# Reading side chains at a minibinder–cupin interface

The target is a cupin domain-containing protein from Archaeoglobi, possibly one domain of it: MRLESLKWEDRGVYRVAKGFELSNDCFTQIVEVKPKKEVKKHYHEKQTEIFVILGGEAIMGIGDKVYSAKTGDVFICRPKERHWVKNYGNEPFRILVFKYNYAENDIFWEE

The starting design is a 93-residue minibinder: QMSIAELEREIERLEDRMDAGDQSPALKKRFYRLFFQKLIQKLELRARELEAAGNAEEAARQRRNAYEAAAELEDILDLPDEGFDFRDRARRQ

Backbone model:
């Protein structure tokens, strides 16, 4: 089955579209961080995320590490790992996100 | 001046060192310095391509973006190697 046209939901600094749902707490999303925008540092208590970079280039922080995240890169963010993204570029920073063990209200902002 | 490809390779080496456990502020400062050098070069290259294509307005926009990235690089260079914390400065804005 091929993923069809994306239905975007705008959340201000980024937009998100549904991907495939594997279960009630396991699914994918497409996320685009807008040019010059930032997703501030946060963590999840239960959720694991895998990020596959589909387009653009941004600085991504995971734990105490920083990365120049670009197309083809793959990252994992485990429970309690603080992470942030700053898109210093002029293009959308597009990510395929896998979410495992998703739970409501499982986002804790530190910035 | 390093090429974009050389900058990418060196950035990857710094990332590998962080993955291997090197979390020194000086390593992070070098990472940010090289990242912005690469960003400036990419924006200037894009501006030249846009000019060649006859899109002077967008080319000028990319040159302004390169100027802004250069200002970020100057801020990075002014921060000390020891106790380097570029992320905290950016967050306060």
């Amino acid at each position: 089955m091929r993923l069809e046209s994306l239905k975007w939901e705008d959340r201000g600094v980024y937009r998100v579209a549904k991907g495939f749902e594997l279960s009630n707490d396991c699914f994918t999303q497409i996320v685009e961080v807008k040019p010059k925008k930032e997703v501030k540092k946060h963590y999840h208590e239960k959720q694991t995320e895998i990020f596959v970079i589909l387009g653009g280039e941004a600085i991504m922080g995971i734990g105490d590490k920083v990365y120049s995240a670009k197309t083809g890169d793959v990252f994992i963010c485990r429970p309690k790992e603080r992470h942030w993204v700053k898109n210093y570029g002029n293009e959308p920073f597009r990510i395929l996100v896998f979410k495992y063990n998703y739970a409501e209200n499982d986002i804790f902002w530190e910035e | 001046q390093m090429s974009i490809a050389e900058l990418e390779r060196e950035i990857e080496r710094l990332e590998d060192r962080m993955d291997a456990g090197d979390q020194s502020p000086a390593l992070k400062k070098r990472f940010y310095r090289l990242f912005f050098q690469k960003l400036i070069q990419k924006l200037e290259l894009r501006a030249r391509e846009l000019e060649a294509a006859g899109n002077a307005e967008e080319a000028a926009r990319q040159r302004r973006n390169a100027y802004e990235a250069a200002a970020e690089l100057e801020d990075i260079l002014d921060l000390p190697d020891e106790g380097f914390d570029f992320r905290d400065r950016a967050r306060r804005q």

The site is a patch of strands and loops. The target's Ala58, Ile59, Val66 and Tyr67 offer nonpolar surface, with Ser68, Trp84 and Tyr88 nearby and Glu57, Lys36, Lys65 and Asn90 adding polar groups. The binder meets it with three helices and loop residues near its C-terminus.

Every structure and binding effect here comes from computation, not experiment. Each trial makes substitutions in the best design so far, called the parent.

## Trial 1: E15L/D19Q/E58D

Of the parent and the E15L/D19Q/E58D variant, the parent is predicted to be by far the better binder.

In the parent's first helix, Glu15 and Asp19 both lie against target Tyr67. Glu15 hydrogen-bonds to the backbone of target Ser68, and Asp19 to Tyr67 itself. Binder Glu58 only grazes the target. Leucine cannot make Glu15's bond and glutamine removes Asp19's charge, so helix 1 is the likelier culprit, though the variant has no reliable pose to inspect. The parent stays.

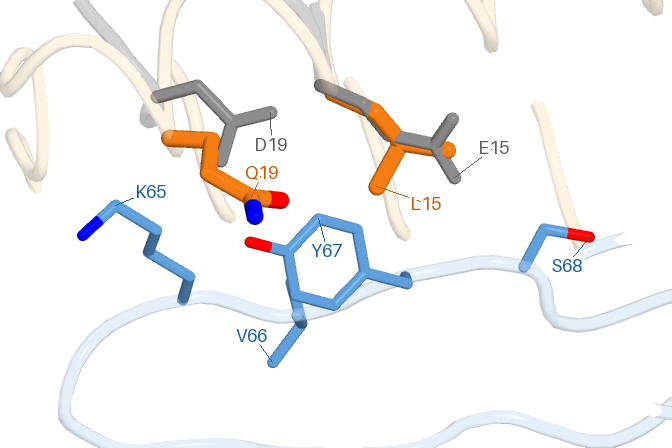
E15L and D19Q, overlaid on the parent's pose near target Lys65 to Ser68, with old side chains gray, new ones orange and target residues blue. In every panel, a dashed line is a polar contact in that particular model; the discussion ignores those that don't recur across predictions.

## Trial 2: E15I/D19P/R87H

Should E15I/D19P/R87H be adopted, the target is expected to be held far more weakly.

Isoleucine also lacks Glu15's hydrogen-bonding group, and proline can disrupt a helix. In the binder's tail, histidine replaces an arginine that rests on target Trp84 and pairs with target Glu111. Any of these could explain why the model cannot place the variant with confidence, and none is kept.

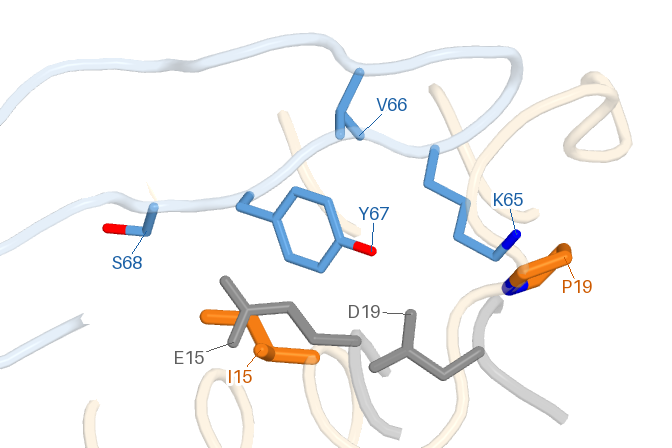
E15I and D19P, overlaid on the parent's pose beside target Lys65, Val66, Tyr67 and Ser68.

## Trial 3: F31H/F35Y/K38E

For F31H/F35Y/K38E, the computed call is far worse.

All three sit in helix 2. Phe31 covers the target's Ile59, Val66, Tyr67 and Ser68, while Phe35 covers Ala58, Ile59, Ser68 and Tyr88. Binder Lys38 forms a salt bridge with target Glu57 and a hydrogen bond to Ser68. The substitutions bring polar atoms to a largely nonpolar patch and an acid toward another acid, both plausible costs. No dependable pose emerges, and the parent stands.

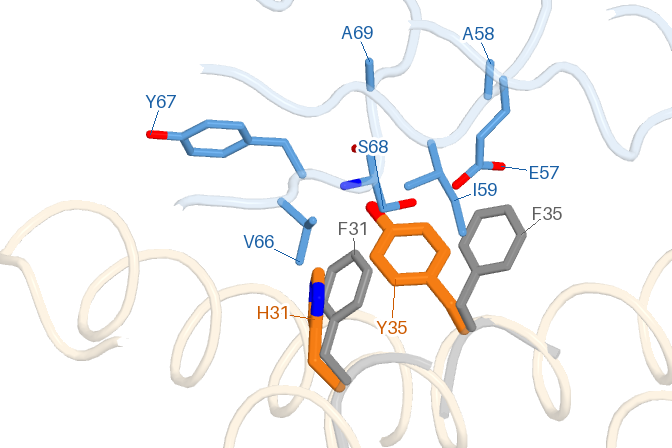
F31H and F35Y, overlaid on the parent's pose near target Glu57, Ala58, Ile59 and Val66 to Ala69.

## Trial 4: F36H/E68Y

Once F36H/E68Y is introduced, the design becomes a far weaker predicted binder.

His36 still touches target Tyr88, as Phe36 does, but with a smaller, more polar ring. In helix 3, Glu68's salt bridge to target Lys36 disappears, and the tyrosine finds no lasting partner. Binder Asp19 also leaves target Tyr67 for Lys65. Poorer packing and the lost charge pair may both contribute. Neither substitution is retained.

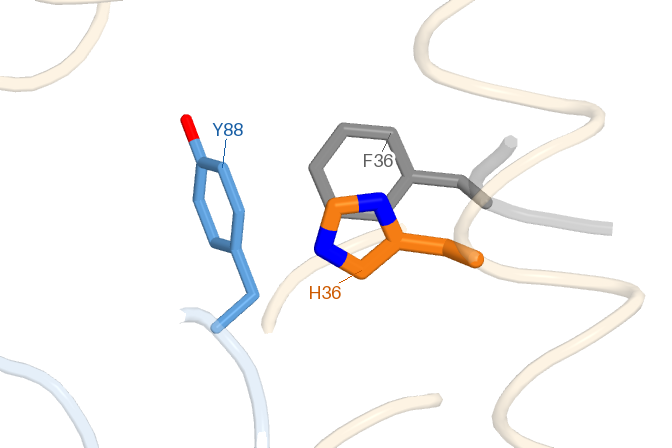
F36H beside target Tyr88.

## Trial 5: F31N/K42Q/R87K

As a result of F31N/K42Q/R87K, a great deal of predicted affinity is lost.

Asparagine is too small and polar to cover the surface under Phe31. Glutamine cannot reproduce Lys42's salt bridge with target Glu57, and lysine keeps Arg87's charge but lacks its flat guanidinium group, which suits a neighbor like target Trp84. With the pose uncertain, these remain possible explanations. The parent is unchanged.

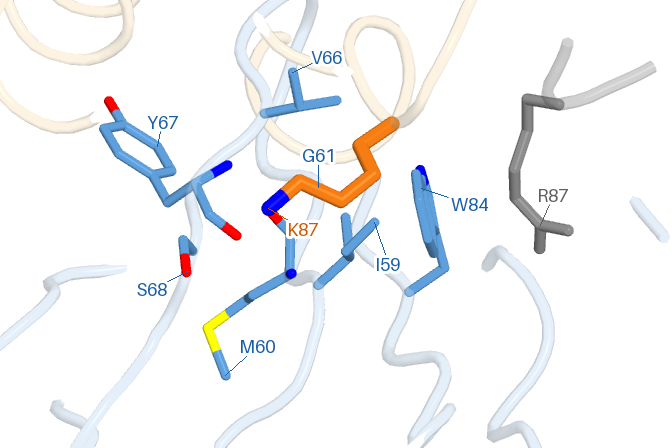
R87K, overlaid on the parent's pose, with target Ile59, Val66, Tyr67 and Trp84 among the residues drawn.

## Trial 6: D19E/L43K/D78E

The binder with D19E/L43K/D78E is a stronger predicted hit than the parent.

Glu19, one carbon longer than aspartate, trades the hydrogen bond with target Tyr67 for a salt bridge and side-chain contact with target Lys65. In helix 2, Leu43 has no consistent partner, whereas Lys43 hydrogen-bonds to target Asn90. Binder position 78 stays clear of the target. Binder Tyr32 also gains contact and a hydrogen bond with target Tyr88, while giving up Val66.

The new polar pairings probably help, although their shares cannot be separated. All three substitutions enter the new parent.

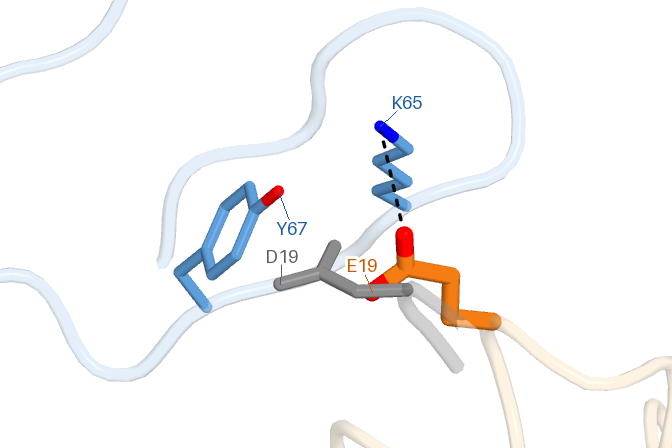
D19E with target Lys65 and Tyr67.

## Trial 7: F35L/R87F

Between the parent and the F35L/R87F variant, the prediction favors the parent by a wide margin.

Leu35 still reaches the target's Ile59 and Tyr88 but misses Ala58 and Ser68. Phe87 keeps contact with target Trp84 yet cannot form the salt bridges that this parent's Arg87 makes with target Glu38 and Glu111. The binder shifts, and its Tyr32 loses the bond to Tyr88. Nonpolar bulk alone seems insufficient to replace this mix of shape and charge, and both substitutions are dropped.

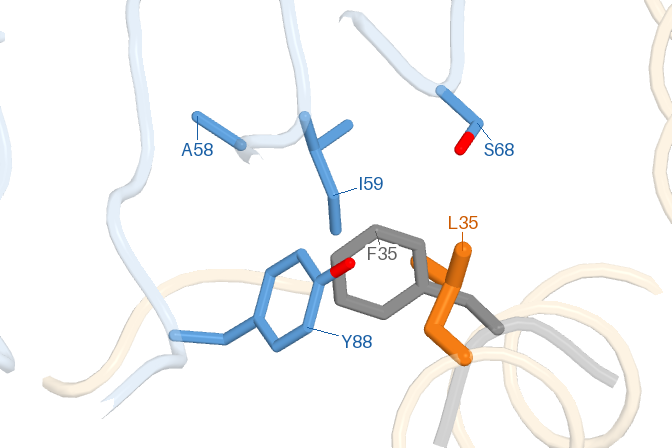
F35L with target Ala58, Ile59, Ser68 and Tyr88.

## Trial 8: E82D/F86P

With E82D/F86P adopted, the target is expected to be held about as tightly as before.

Both lie in the binder's tail, where position 82 makes no regular contact either way. Phe86 touches the target's Val66 and Trp84, and proline gives that up. Binder Glu19 swaps its Lys65 salt bridge for a bond to Tyr67, and Tyr32's hydrogen bond goes too. These contacts appear dispensable here, or are offset by the rearrangement. The parent stays.

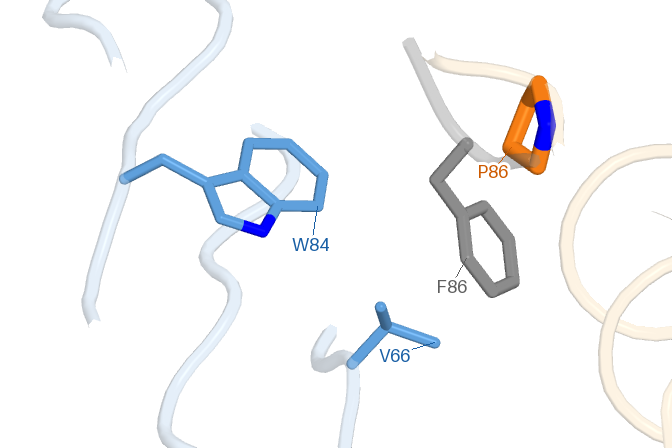
F86P near target Val66 and Trp84.

## Trial 9: E15A/N65F

E15A/N65F gets a computed verdict of far worse.

Ala15 loses glutamate's contact with target Tyr67 and its bond to the Ser68 backbone, merely brushing Val66. In helix 3, Phe65 extends asparagine's contact with target Asn90 to Lys36 and Gly89, while binder Tyr32 loses its hold on Ile59 and its bond to Tyr88. Every Glu15 replacement tried accompanies a large drop, suggesting that it is an anchor, though it never changes alone. The variant is discarded.

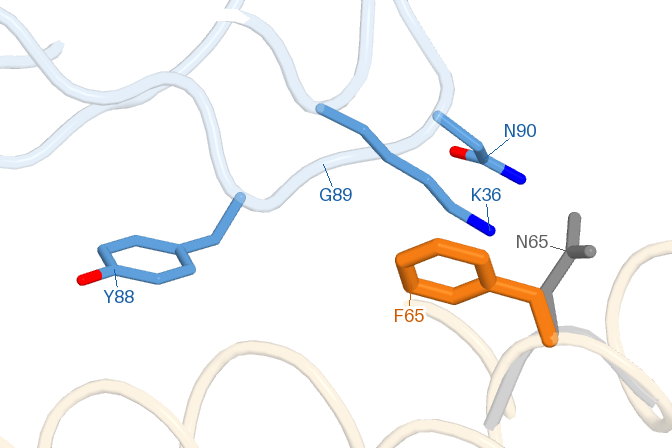
N65F with target Lys36, Tyr88, Gly89 and Asn90.

## Trial 10: K43H/R87E

With K43H/R87E in place, the design is modelled as a much weaker binder.

The shorter His43 only skims target Asn90, losing lysine's hydrogen bond. Glu87 forfeits arginine's salt bridges to target Glu38 and Glu111, though it pairs with target Lys41 and hydrogen-bonds to Trp84. Binder Tyr32 also lets go of target Tyr88. The new charge pair apparently cannot cover these losses, and the parent remains.

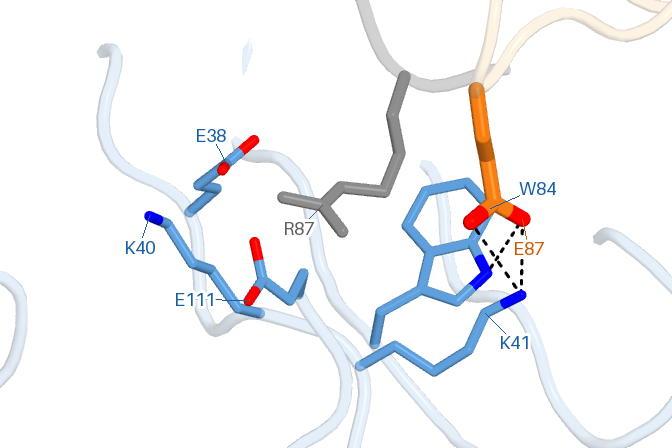
R87E among target Glu38, Lys40, Lys41, Trp84 and Glu111.

## Trial 11: I11L/R89K

Through I11L/R89K, the design gains predicted affinity.

In helix 1, Ile11 hardly reaches target Ser68, whereas Leu11 settles against it. Leucine branches farther from the backbone and generally suits helices better, which may explain the fit. Tail position 89 has no stable contact as arginine or lysine, although nearby Arg87 gains contact with target Lys86. Leu11 is the more direct explanation, but it is not tested alone. Both substitutions pass into the new parent.

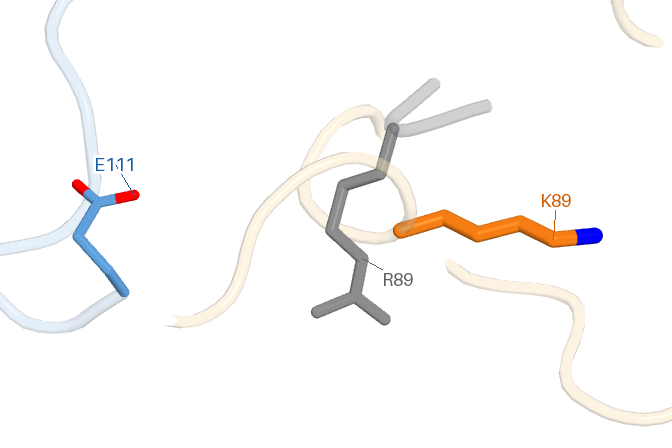
R89K with target Glu111.

## Trial 12: E19D/K43L/F86P

The E19D/K43L/F86P binder is a weaker predicted hit than the parent.

Two substitutions restore starting residues. Asp19 keeps the salt bridge to target Lys65 and adds a bond to Tyr67, while Leu43 cannot hydrogen-bond to target Asn90. Pro86 again abandons target Val66 and Trp84, and binder Tyr32's bond to Tyr88 is lost. Since F86P was tolerated in trial 8 and position 19 keeps its charge pair, losing Lys43 is the leading suspect. Nothing carries forward.

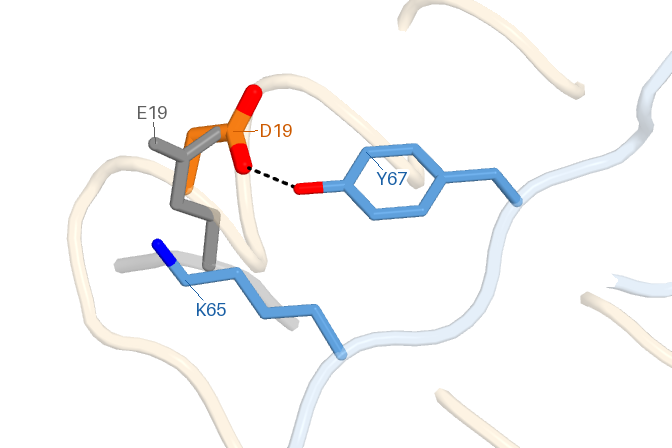
E19D with target Lys65 and Tyr67.

## Trial 13: F35W/Q93N

Of the parent and the F35W/Q93N variant, the parent is computed to bind far better.

Terminal position 93 has no persistent contact with either side chain. Trp35 keeps the target's Ile59 and Tyr88, even hydrogen-bonding to the latter, but exchanges Ala58 and Ser68 for Val66 and Trp84 as the binder adopts a different pose. The larger ring probably does not fit where phenylalanine sits. The parent is retained.

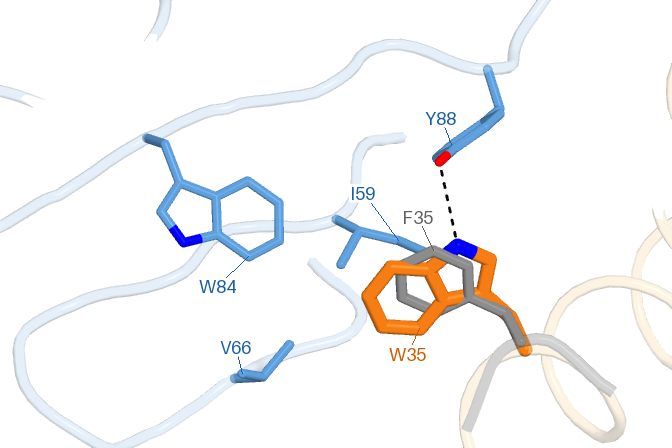
F35W with target Ile59, Val66, Trp84 and Tyr88, the old binder overlaid on the new pose.

## Trial 14: L39Q/R91F

Should L39Q/R91F be adopted, the predicted grip on the target weakens.

In helix 2, Leu39 leans on target Tyr88, while Gln39 instead hydrogen-bonds to target Glu57. In the tail, Phe91 replaces an unengaged arginine and touches the target's Lys36, Lys37, Glu38, Lys86 and Tyr88. Meanwhile, binder Leu11 leaves Ser68 and Glu19 loses its bridge to Lys65. The mostly charged surface under Phe91 may be poor compensation for these losses. Neither substitution is kept.

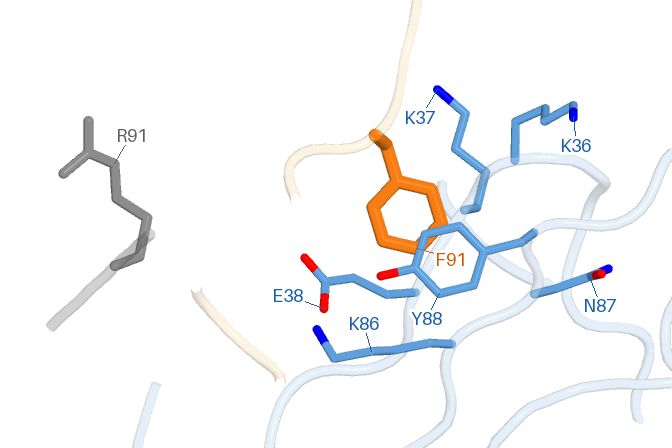
R91F near target Lys36, Lys37, Glu38, Lys86 and Tyr88, the old binder overlaid on the new pose.

## Trial 15: Y32E/F35K

The computed call on Y32E/F35K is far worse.

The parent's Tyr32 and Phe35 both contact target Ile59 and Tyr88, with Tyr32 adding a hydrogen bond to Tyr88. Replacing both rings with charged chains likely removes that packing and makes the surface costly to bury. The model finds no convincing placement, and the parent stays.

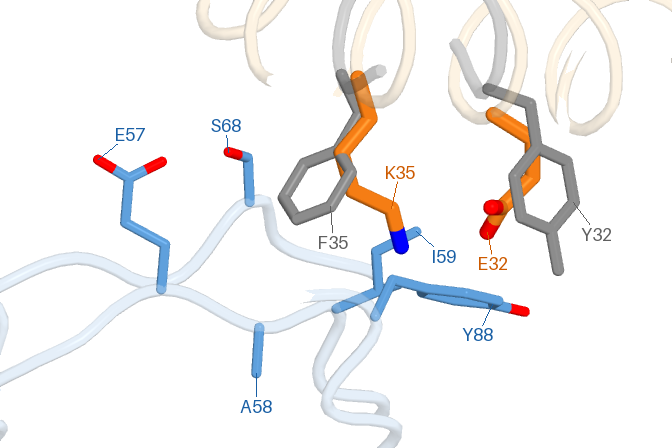
Y32E and F35K, overlaid on the parent's pose near target Glu57, Ala58, Ile59, Ser68 and Tyr88.

## Trial 16: E19D/F31Y

Once E19D/F31Y is introduced, predicted binding is far weaker, and the pose becomes uncertain.

Aspartate shortens the side chain facing target Lys65, but earlier designs with Asp19 dock well. Suspicion therefore falls on Tyr31, whose added hydroxyl may find neither room nor a partner against the target's Ile59, Val66, Tyr67 and Ser68. Both substitutions are left behind.

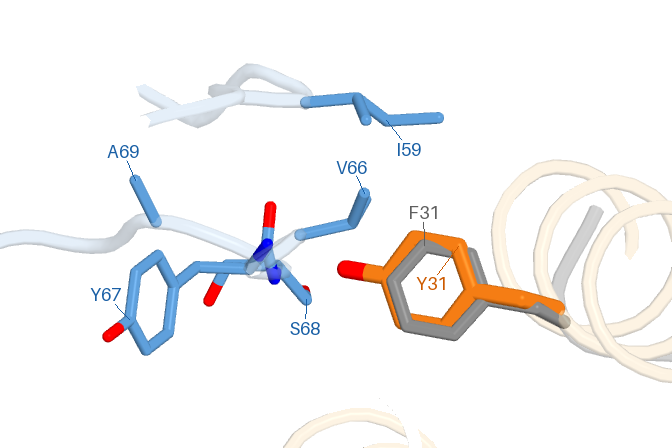
F31Y, overlaid on the parent's pose beside target Ile59 and Val66 to Ala69.

## The final design

The best design comes from trial 11 and carries I11L/D19E/L43K/D78E/R89K. It has a confidently modelled interface and is predicted to bind far better than the start.

Its sequence is: QMSIAELERELERLEDRMEAGDQSPALKKRFYRLFFQKLIQKKELRARELEAAGNAEEAARQRRNAYEAAAELEDILELPDEGFDFRDKARRQ

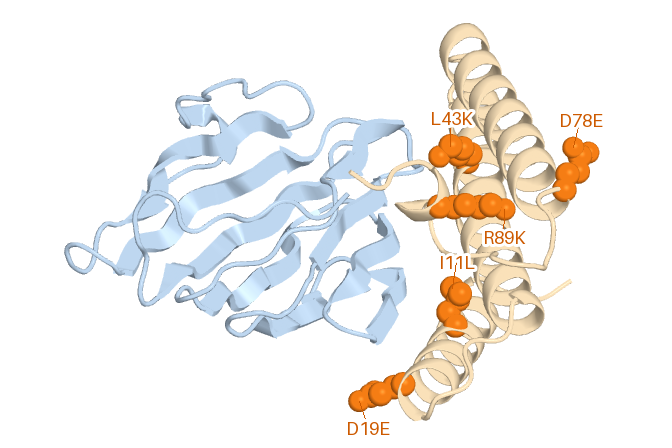
The whole final complex, with the target pale blue, the binder pale orange and side chains that differ from the start as orange spheres.

## What this target wants

Because substitutions always came in groups, these preferences are inferences. The predictions favor phenylalanine at binder positions 31 and 35, covering the target surface around Ile59 and Ser68. Binder Tyr32, Phe36 and Leu39 add ring and nonpolar contacts around target Tyr88, and Leu11 fits against Ser68.

Around that center, they favor long polar side chains with matching partners. Binder Glu15 bonds to the target's Ser68 backbone, Glu19 pairs with Lys65, Lys38 and Lys42 with Glu57, and Lys43 reaches Asn90. Binder Arg87 rests on target Trp84 while pairing with Glu38. Binder positions 82 and 86 look more forgiving.

The predictions argue against resizing either central phenylalanine or making it more polar, removing Glu15's acid, replacing Arg87, or trading established contacts for extra aromatic bulk at the rim.